Scientist: What is the target?

Colleague: It is a 3-hydroxyacyl-ACP dehydratase, an enzyme of fatty acid synthesis, from an unclassified Lentisphaerota bacterium. The site is mostly a face of beta strands with adjoining loops. Every structure and outcome here is a computational prediction, and none comes from an assay.

Scientist: The target sequence is MSDSFLRNALRQRLRAIAIADDRRSGSLSITFDRAFPGFDGHFAEQSIVPGLCFIQLAVILAEEIRSQPTRLAEIIRLKSLKPIQPEESVNLALTRRNGRWQAVTTTPAGETVCQLLFTVKDA

The binder, a nanobody, starts as QVQLQESGGGLVQAGGSLRLSCAASGSISDFPITGWYRQAPGKQRELLASIINFRLTNYADSVKDRFTISRDNAKNTVYLQINSLKPEDTAVYYCNSKTVDDDLTEYDYWGQGTQVTVSS

In silico complex, binder last:
């Protein structure tokens, strides 16, 4: 229920979704405007995008590549390297190999934001 | 293991165009991000353009109207088309490819660079 709310808020903000013809990779872009619900707090100038948003973005893109309902099964590894503030954008690249998914999230300037190795299952 | 080799640089008159190529040994489709940088004498290396996966592109504001990055997966090559060249575009141009292994260790691969010289 609250996952559906966050997931819908992320989906409304996606740009440039692209899936390779072999369905082994894809990418997307997103901008976290000030109205993004993940910024709920007393001090907007101190807000950052919650780390779980990057996990949800990766699962959303995996669902698009798989063309079937998809949910997270396991986070194998996660590195969070740079916080993202309101009005900032990120790009996410997702690659499938050896039964696993790797997501790399970067700023437009090429700085790594988040790296994720994970598995999914049918929802 | 990735090795990158740039080509396509040279001497060109102001207003001219060049197409730079970055050929990779190994599968470039496994890399999430490839970028083109340049470094002029006495200046720091600057990012010009990047391509994420096969078509999501980003450009520095200084070049977005004149430069175009693209990727040909069949040739394992990323291109930078550089148009309307000015003397201030004179620099060594480098490609970079970023890979992440299964331990989430990030590796940067750089080419040797290709010189672009723009005469007036």
């Amino acid at each position: 229920m609250s996952d559906s709310f966050l997931r819908n808020a992320l989906r409304q903000r996606l740009r440039a979704i692209a899936i390779a013809d072999d369905r082994r990779s894809g990418s997307l872009s997103i901008t976290f405007d000030r109205a993004f619900p993940g910024f709920d707090g007393h001090f907007a100038e101190q807000s950052i995008v919650p780390g779980l948003c990057f996990i949800q973005l990766a699962v959303i893109l995996a669902e698009e590549i798989r063309s079937q309902p998809t949910r997270l099964a396991e986070i194998i590894r996660l590195k969070s390297l740079k916080p993202i503030q309101p009005e900032e954008s990120v790009n996410l690249a997702l690659t499938r190999r050896n039964g696993r998914w790797q997501a790399v999230t970067t700023t437009p300037a090429g700085e790594t934001v988040c790296q994720l190795l994970f598995t999914v299952k049918d929802a | 293991q990735v090795q990158l080799q740039e080509s396509g640089g040279g001497l060109v008159q102001a207003g001219g165009s060049l197409r730079l190529s970055c050929a990779a040994s190994g599968s470039i489709s496994d890399f999430p991000i490839t970028g083109w940088y340049r470094q002029a004498p006495g200046k720091q290396r600057e990012l010009l353009a990047s391509i994420i996966n096969f078509r999501l592109t980003n450009y520095a504001d200084s070049v977005k109207d004149r430069f175009t990055i693209s990727r040909d997966n069949a040739k394992n090559t990323v291109y930078l088309q550089i148009n309307s060249l000015k003397p201030e575009d004179t620099a060594v141009y480098y490609c970079n490819s970023k890979t992440v292994d299964d331990d989430l260790t990030e590796y940067d691969y750089w080419g040797q660079g290709t010189q672009v010289t723009v005469s007036s």

Numbering runs sequentially along each chain, with no antibody scheme, and the reference is the best design so far.

What about arginine in place of Asn53 and glycine in place of Leu56, both in the binder's CDR2? Asn53 hydrogen-bonds to target Ser25, and Leu56 lies across target Ala16, Ser27, Leu28, Ser29 and Asn91.

Colleague: The pair is predicted to be harmful. The binder shifts, Arg53 rests on target Ser25 without the hydrogen bond, and Gly56 only grazes target Ser27. Glycine probably leaves that patch uncovered, though either change could be responsible.

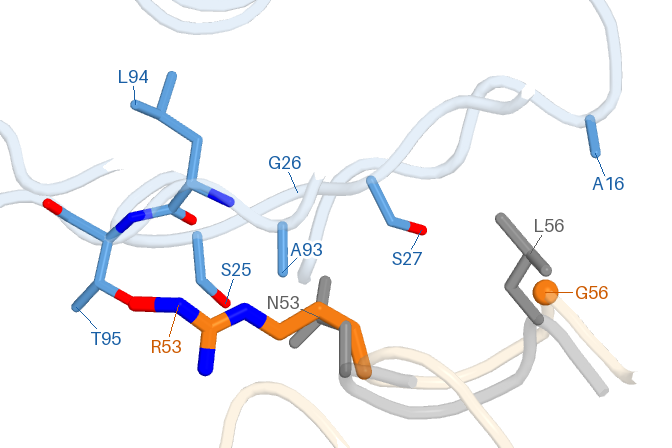
Arg53 and Gly56 near target Ala16, Ser25 and Ser27, with old side chains gray, new ones orange and target residues blue. Throughout, dashed lines are the polar contacts of just the one model drawn; the text counts only contacts that most of the models share.

Scientist: Suppose we put histidine in place of Arg55, asparagine in place of Leu56, glutamine in place of Asp101 and threonine in place of Asp103. Besides Leu56's patch, these touch target Ala18 through Arg55, Gln102 through Asp101's backbone, and Arg77 through Asp103's salt bridge.

Colleague: This mutant is predicted to be very harmful. It has no reliable placement on the target, so I can only suspect the loss of a nonpolar side chain and a charge pair.

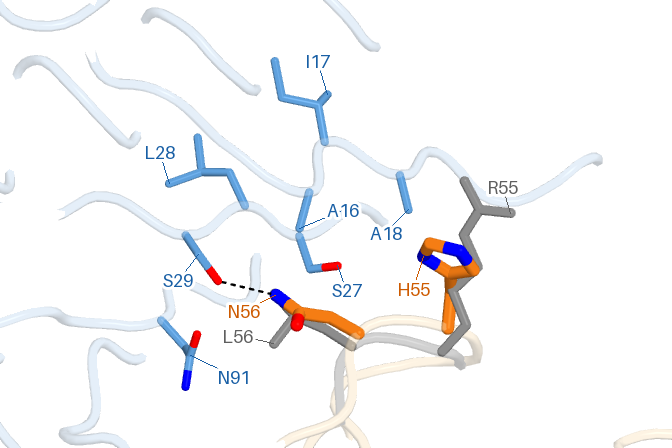
Asn56 and His55 with target Ala16, Ala18, Ser27 and Asn91.

Scientist: And valine in place of Leu56, with aspartate in place of Asn58? Asn58 hydrogen-bonds to target Asn91 and rests on Pro108, beside Leu56's patch.

Colleague: Together they are predicted to be severely harmful, leaving no dependable pose. Valine has less reach than leucine, and aspartate's side chain cannot normally donate a hydrogen bond; either might matter.

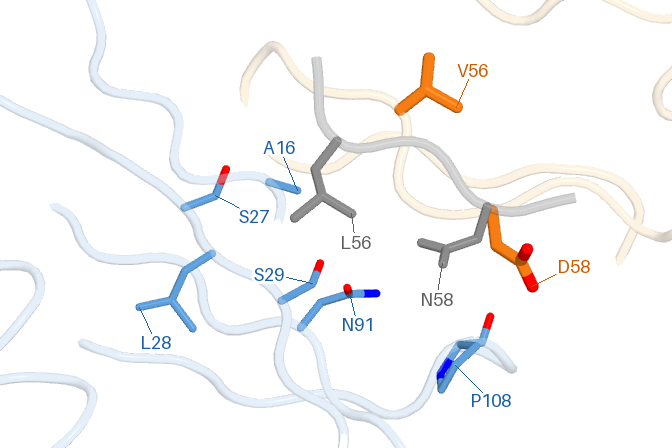
Val56 and Asp58 with target Ser27, Asn91 and Pro108.

Scientist: Take leucine in place of CDR1's Pro32 and, in CDR3, threonine in place of Val100, histidine in place of Asp101 and tryptophan in place of Leu104. Pro32 grazes target Ala93 and Val104, Val100 meets target Arg97, Gln102 and Val104, and Asp101 bonds to Gln102. Binder Leu104 lies against target Arg77 to Lys79, Gln115 and Leu116.

Colleague: The set is predicted to be harmless but no better, so the reference stays. In a shifted pose, Leu32 spreads over target Ala93 to Thr95, Ala103 and Val104. Thr100 keeps only target Gln102, His101 loses steady contact, and Trp104 sits on target Ile76 and Arg77. Gains in CDR1 may offset losses in CDR3.

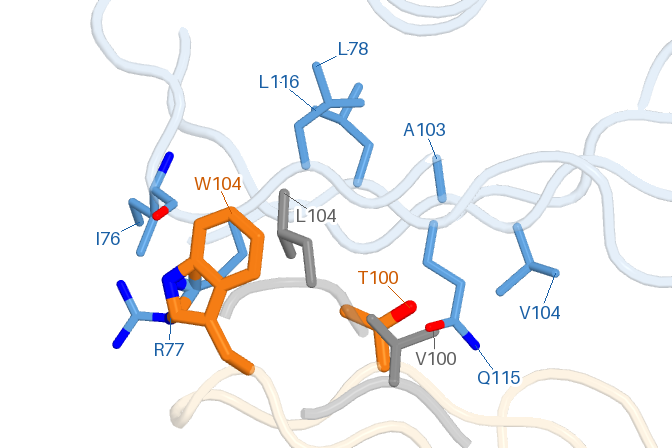
Trp104 and Thr100 with target Ile76, Arg77 and Val104, the old binder laid onto the new pose.

Scientist: How about tryptophan in place of Arg55, which touches target Ala18, and tyrosine in place of Leu104, which lies by target Arg77 and Leu116?

Colleague: That is predicted to be highly harmful, with no trustworthy pose. Bulk at 104 alone is a poor explanation, since tryptophan there is tolerated in the previous mutant.

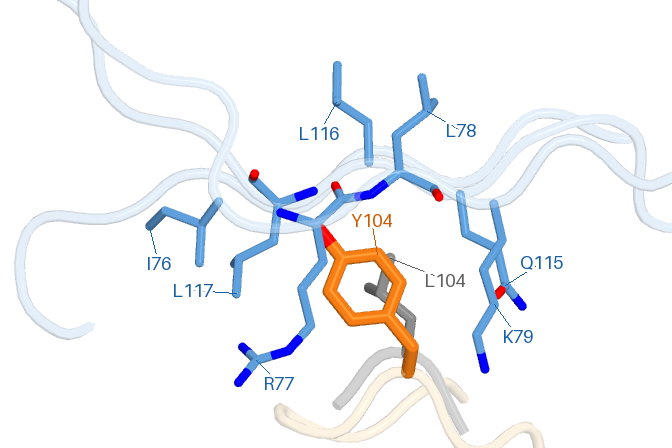
Tyr104 laid onto the earlier pose, near target Arg77, Lys79 and Leu116.

Scientist: What does valine in place of Pro32 do alone? The proline only brushes target Ala93 and Val104.

Colleague: It is predicted to be helpful, and this mutant becomes the reference. Val32 settles against target Val104, although binder Ile33 slips off target Thr106. A branched nonpolar side chain probably meets this hydrophobic spot better than proline's ring.

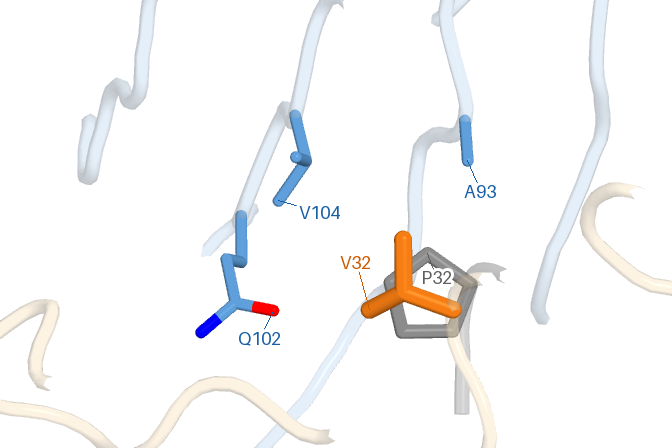
Val32 with target Ala93, Gln102 and Val104.

Scientist: And isoleucine in place of Val100? The valine rests on target Gln102 and Val104, its backbone bonding to target Arg97 and Gln102.

Colleague: The change is predicted to be harmful. Ile100 keeps those contacts and adds target Gln115, but binder Asn53 loses its bond to target Ser25, and Leu56 leaves target Leu28. The extra bulk may nudge CDR2 out of position.

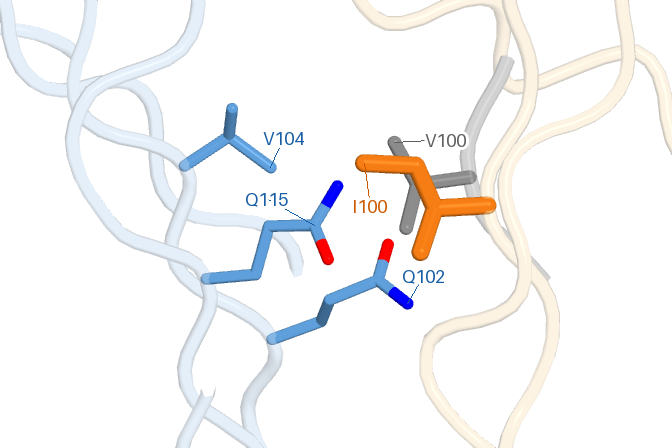
Ile100 with target Gln102, Val104 and Gln115.

Scientist: Consider tryptophan in place of Phe54, which covers target Ala18, Ile19 and Ala20.

Colleague: That one is predicted to be harmful too. Trp54 finds no lasting contact, and binder Asn53 loses its bond to target Ser25. The larger ring system probably cannot fit against this stretch.

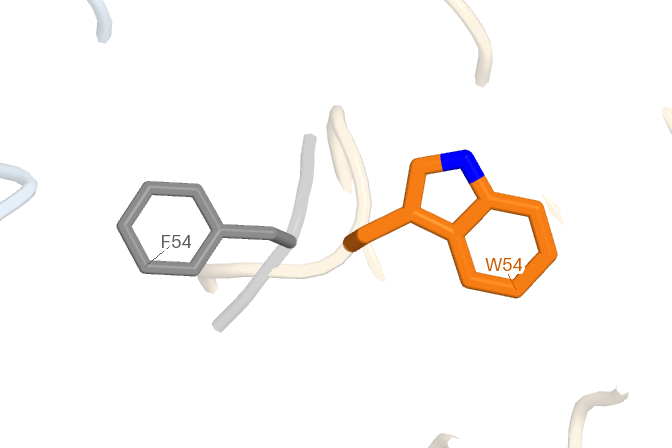
Trp54, with the old binder laid onto the new pose and no target residue close enough to draw.

Scientist: What of serine in place of Leu56 and isoleucine in place of Leu104? In this reference, Leu56 touches target Ser27, Leu28 and Asn91, and Leu104 touches target Arg77, Lys79, Gln115 and Leu116.

Colleague: The combination is predicted to be very harmful, and no convincing complex emerges. A small polar residue at 56 is a plausible cause, but isoleucine's different branching at 104 could contribute.

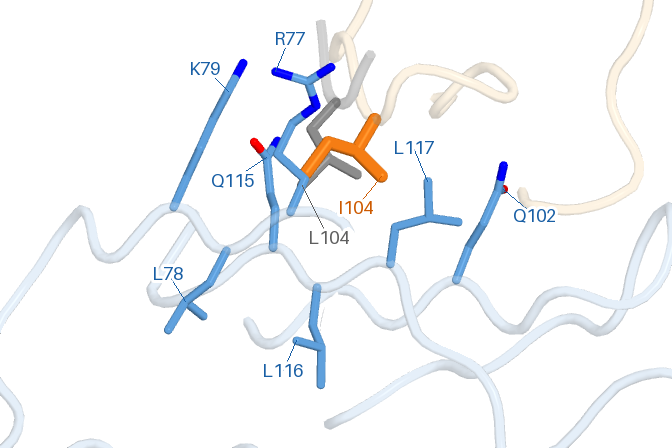
Ile104 with target Arg77, Lys79, Gln115 and Leu116.

Scientist: Say we put leucine in place of Ile33, which grazes target Gly110, and isoleucine in place of Asn53, which hydrogen-bonds to target Ser25.

Colleague: These are predicted to be helpful, and both join Val32 in the new reference. Leu33 reaches target Thr106, and Ile53 lies against target Ala93. Nonpolar contact seems to outweigh the lost hydrogen bond, though neither change can be credited alone.

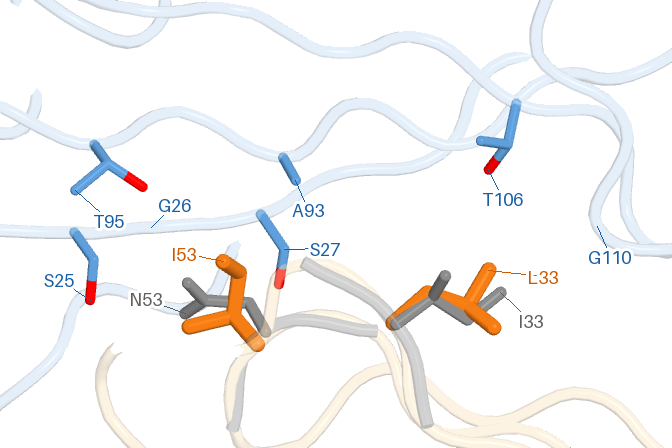
Ile53 and Leu33 with target Ser25, Ala93 and Thr106.

Scientist: Now take proline in place of both Ile28 and Val32, and asparagine in place of both Ile53 and Leu56. Ile28 has no steady contact, Val32 meets target Val104, Ile53 meets target Ala93, and Leu56 covers its original patch.

Colleague: This mutant is predicted to be strongly harmful. Pro28 stays clear of the target, Pro32 skims target Ala93, and Asn53 and Asn56 hydrogen-bond to target Ser25 and Ser27 respectively. Such bonds, which compete with water, probably cannot repay the lost packing.

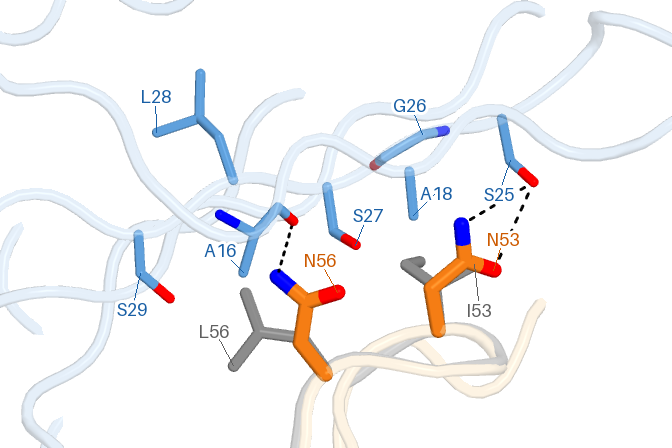
Asn56 and Asn53 with target Ala16, Ser25 and Ser27.

Scientist: What about just isoleucine in place of Leu56, which spans target Ala16, Ser27 to Ser29 and Asn91?

Colleague: On this reference it is predicted to be harmful. Ile56 keeps the patch except target Ser29, and the binder's framework Leu47 leaves target Ala109. Contacts are also gained elsewhere, so the cause is unclear.

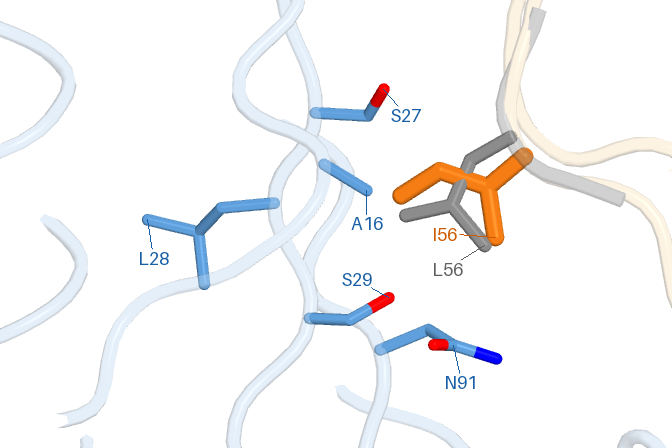
Ile56 with target Ala16, Ser27, Ser29 and Asn91.

Scientist: And glutamine in place of Ile52, with arginine in place of Asn58? Ile52 sits on target Asn91 and Ala93, and Asn58 on target Pro108.

Colleague: They are predicted to be very harmful, giving no credible pose. Both side chains are longer and might crowd the interface, but that is a guess.

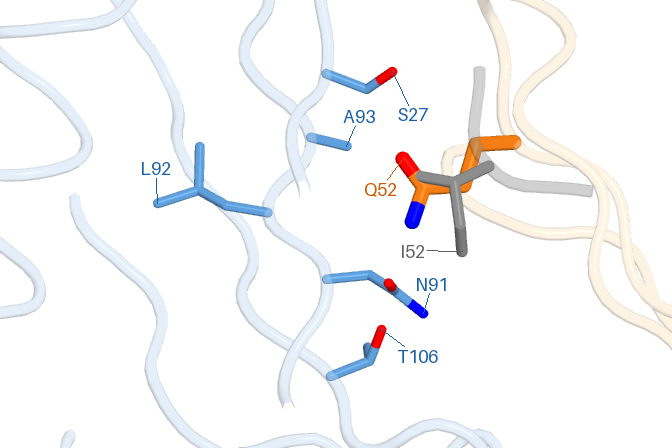
Gln52 with target Ser27, Asn91 and Ala93.

Scientist: Suppose threonine goes in place of Ile52, by target Asn91 and Ala93, and glycine in place of Asp103, the salt-bridge partner of target Arg77.

Colleague: Again the pair is predicted to be severely harmful, with the binder's position unresolved. Glycine removes a charge and may loosen CDR3, though threonine's share is unknown.

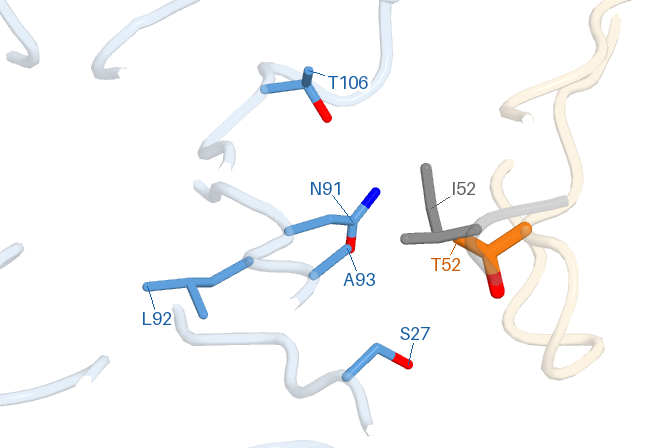
Thr52 with target Ser27, Asn91 and Ala93.

Scientist: How about valine in place of Leu33, asparagine in place of Ile53, isoleucine in place of Leu56 and asparagine in place of Asp101? The old residues meet target Thr106, Ala93, the patch around Ser27, and Gln102, respectively.

Colleague: The set is predicted to be harmful. Val33 touches target Gly110 instead, Asn53 bonds to target Gly26's backbone, Ile56 misses target Ala16 and Ser29, and Asn101 keeps its backbone bond. Reduced nonpolar coverage may be the cost.

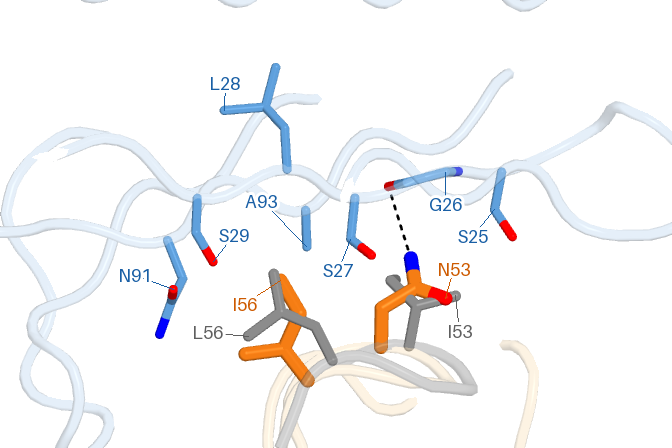
Ile56 and Asn53 with target Gly26, Ser27, Asn91 and Ala93.

Scientist: Consider isoleucine in place of Val32, threonine in place of Ile52, alanine in place of Phe54 and isoleucine in place of Leu56. Val32 touches target Val104, Ile52 target Asn91 and Ala93, Phe54 target Ala18 to Ala20, and Leu56 its usual patch.

Colleague: This mutant is predicted to be helpful, and all its changes enter the reference. Ile32 adds target Ala93, and Thr52 hydrogen-bonds to target Ser27. Ala54 keeps phenylalanine's partners and adds target Gly26 and Ser27, while Ile56 moves onto target Ala16 to Ala18, Ser27 and Leu28. Smaller residues may let CDR2 sit closer, which could explain why Ile56 works here despite hurting alone. No single change is isolated.

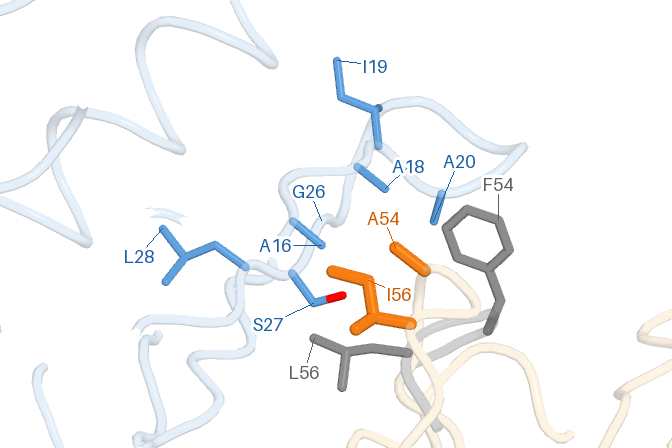
Ile56 and Ala54 with target Ala16, Ala18, Ile19, Gly26 and Ser27.

Scientist: What about glutamate in place of binder Ser29, which brushes target Arg24, and glutamine in place of Asn58, now only grazing target Asn91?

Colleague: These are predicted to be harmless, with no gain, so neither is kept. Gln58 hydrogen-bonds to target Asn91 and rests on Pro108, but Glu29 approaches the like-charged target Asp22. The effects may cancel.

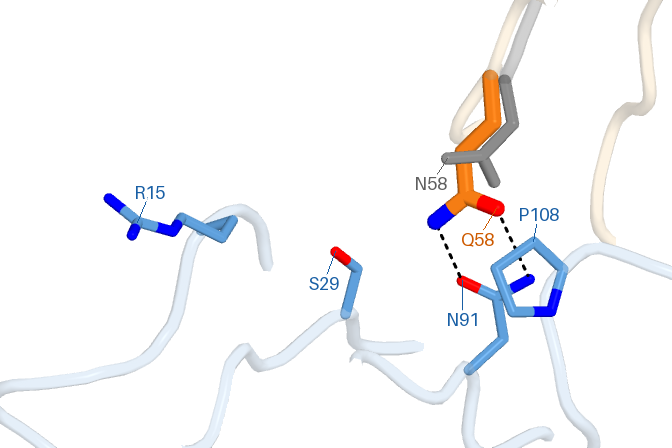
Gln58 with target Asn91 and Pro108.

Scientist: And valine in place of Leu33, with proline in place of Leu104? Leu33 now skims target Asn91, Thr106 and Gly110. Leu104 lies against target Arg77, Gln102 and Gln115 to Leu117, with a backbone bond to Gln115.

Colleague: The pair is predicted to be harmful. The pose shifts, Val33 only brushes target Ala93, Pro104 loses steady contact, and binder Thr52 leaves target Ser27. Proline lacks both leucine's reach and a backbone NH, which probably weakens CDR3's hold.

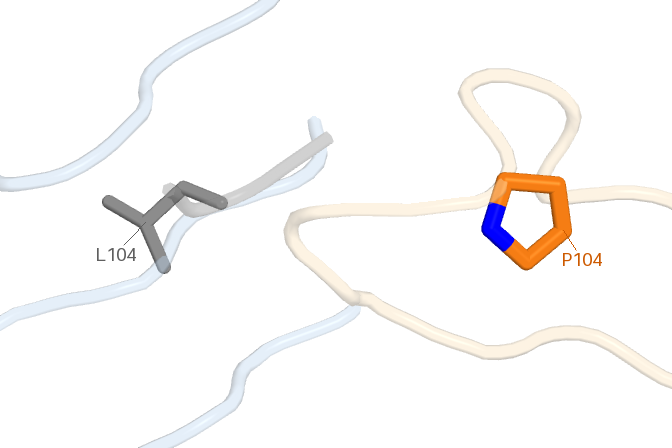
Pro104, with the old binder laid onto the new pose and no target residue close enough to draw.

Scientist: Which design comes out best overall?

Colleague: The one carrying Ile32, Leu33, Thr52, Ile53, Ala54 and Ile56. It is predicted to bind far better than the start, with a confidently modelled interface. Its sequence is QVQLQESGGGLVQAGGSLRLSCAASGSISDFILTGWYRQAPGKQRELLASITIARITNYADSVKDRFTISRDNAKNTVYLQINSLKPEDTAVYYCNSKTVDDDLTEYDYWGQGTQVTVSS

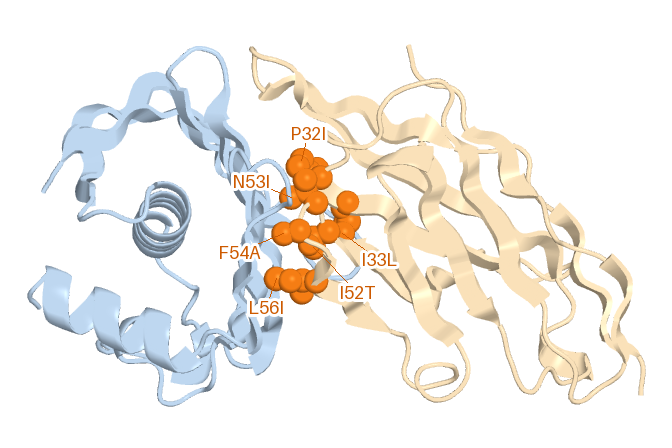
The whole final complex, with the target pale blue, the binder pale orange and side chains that differ from the start as orange spheres.

Scientist: So what does this target want from a binder?

Colleague: The predictions favor close, mostly nonpolar packing on its strands. That means a branched aliphatic residue at binder position 32, against target Ala93 and Val104, and valine at 100. In CDR2 they favor Thr52, Ile53, Ala54 and Ile56 as a set, covering target Ala16 to Ala20 and Ser25 to Leu28, with threonine bonding to Ser27. Leucine at 104 covers target Arg77 and Gln115 to Leu117. Charge pairs complete the model, with binder Asp30 facing target Arg24 and Arg97, Asp102 facing target Arg97, and Arg55 facing target Asp21.

They disfavor tryptophan at 54 and isoleucine at 100. On the evidence of combined changes only, they also disfavor small or polar residues at 56, proline at 104 and replacing Asp103. Neighboring CDR2 positions are best judged together, since a residue predicted to be harmful alone can belong to a helpful set.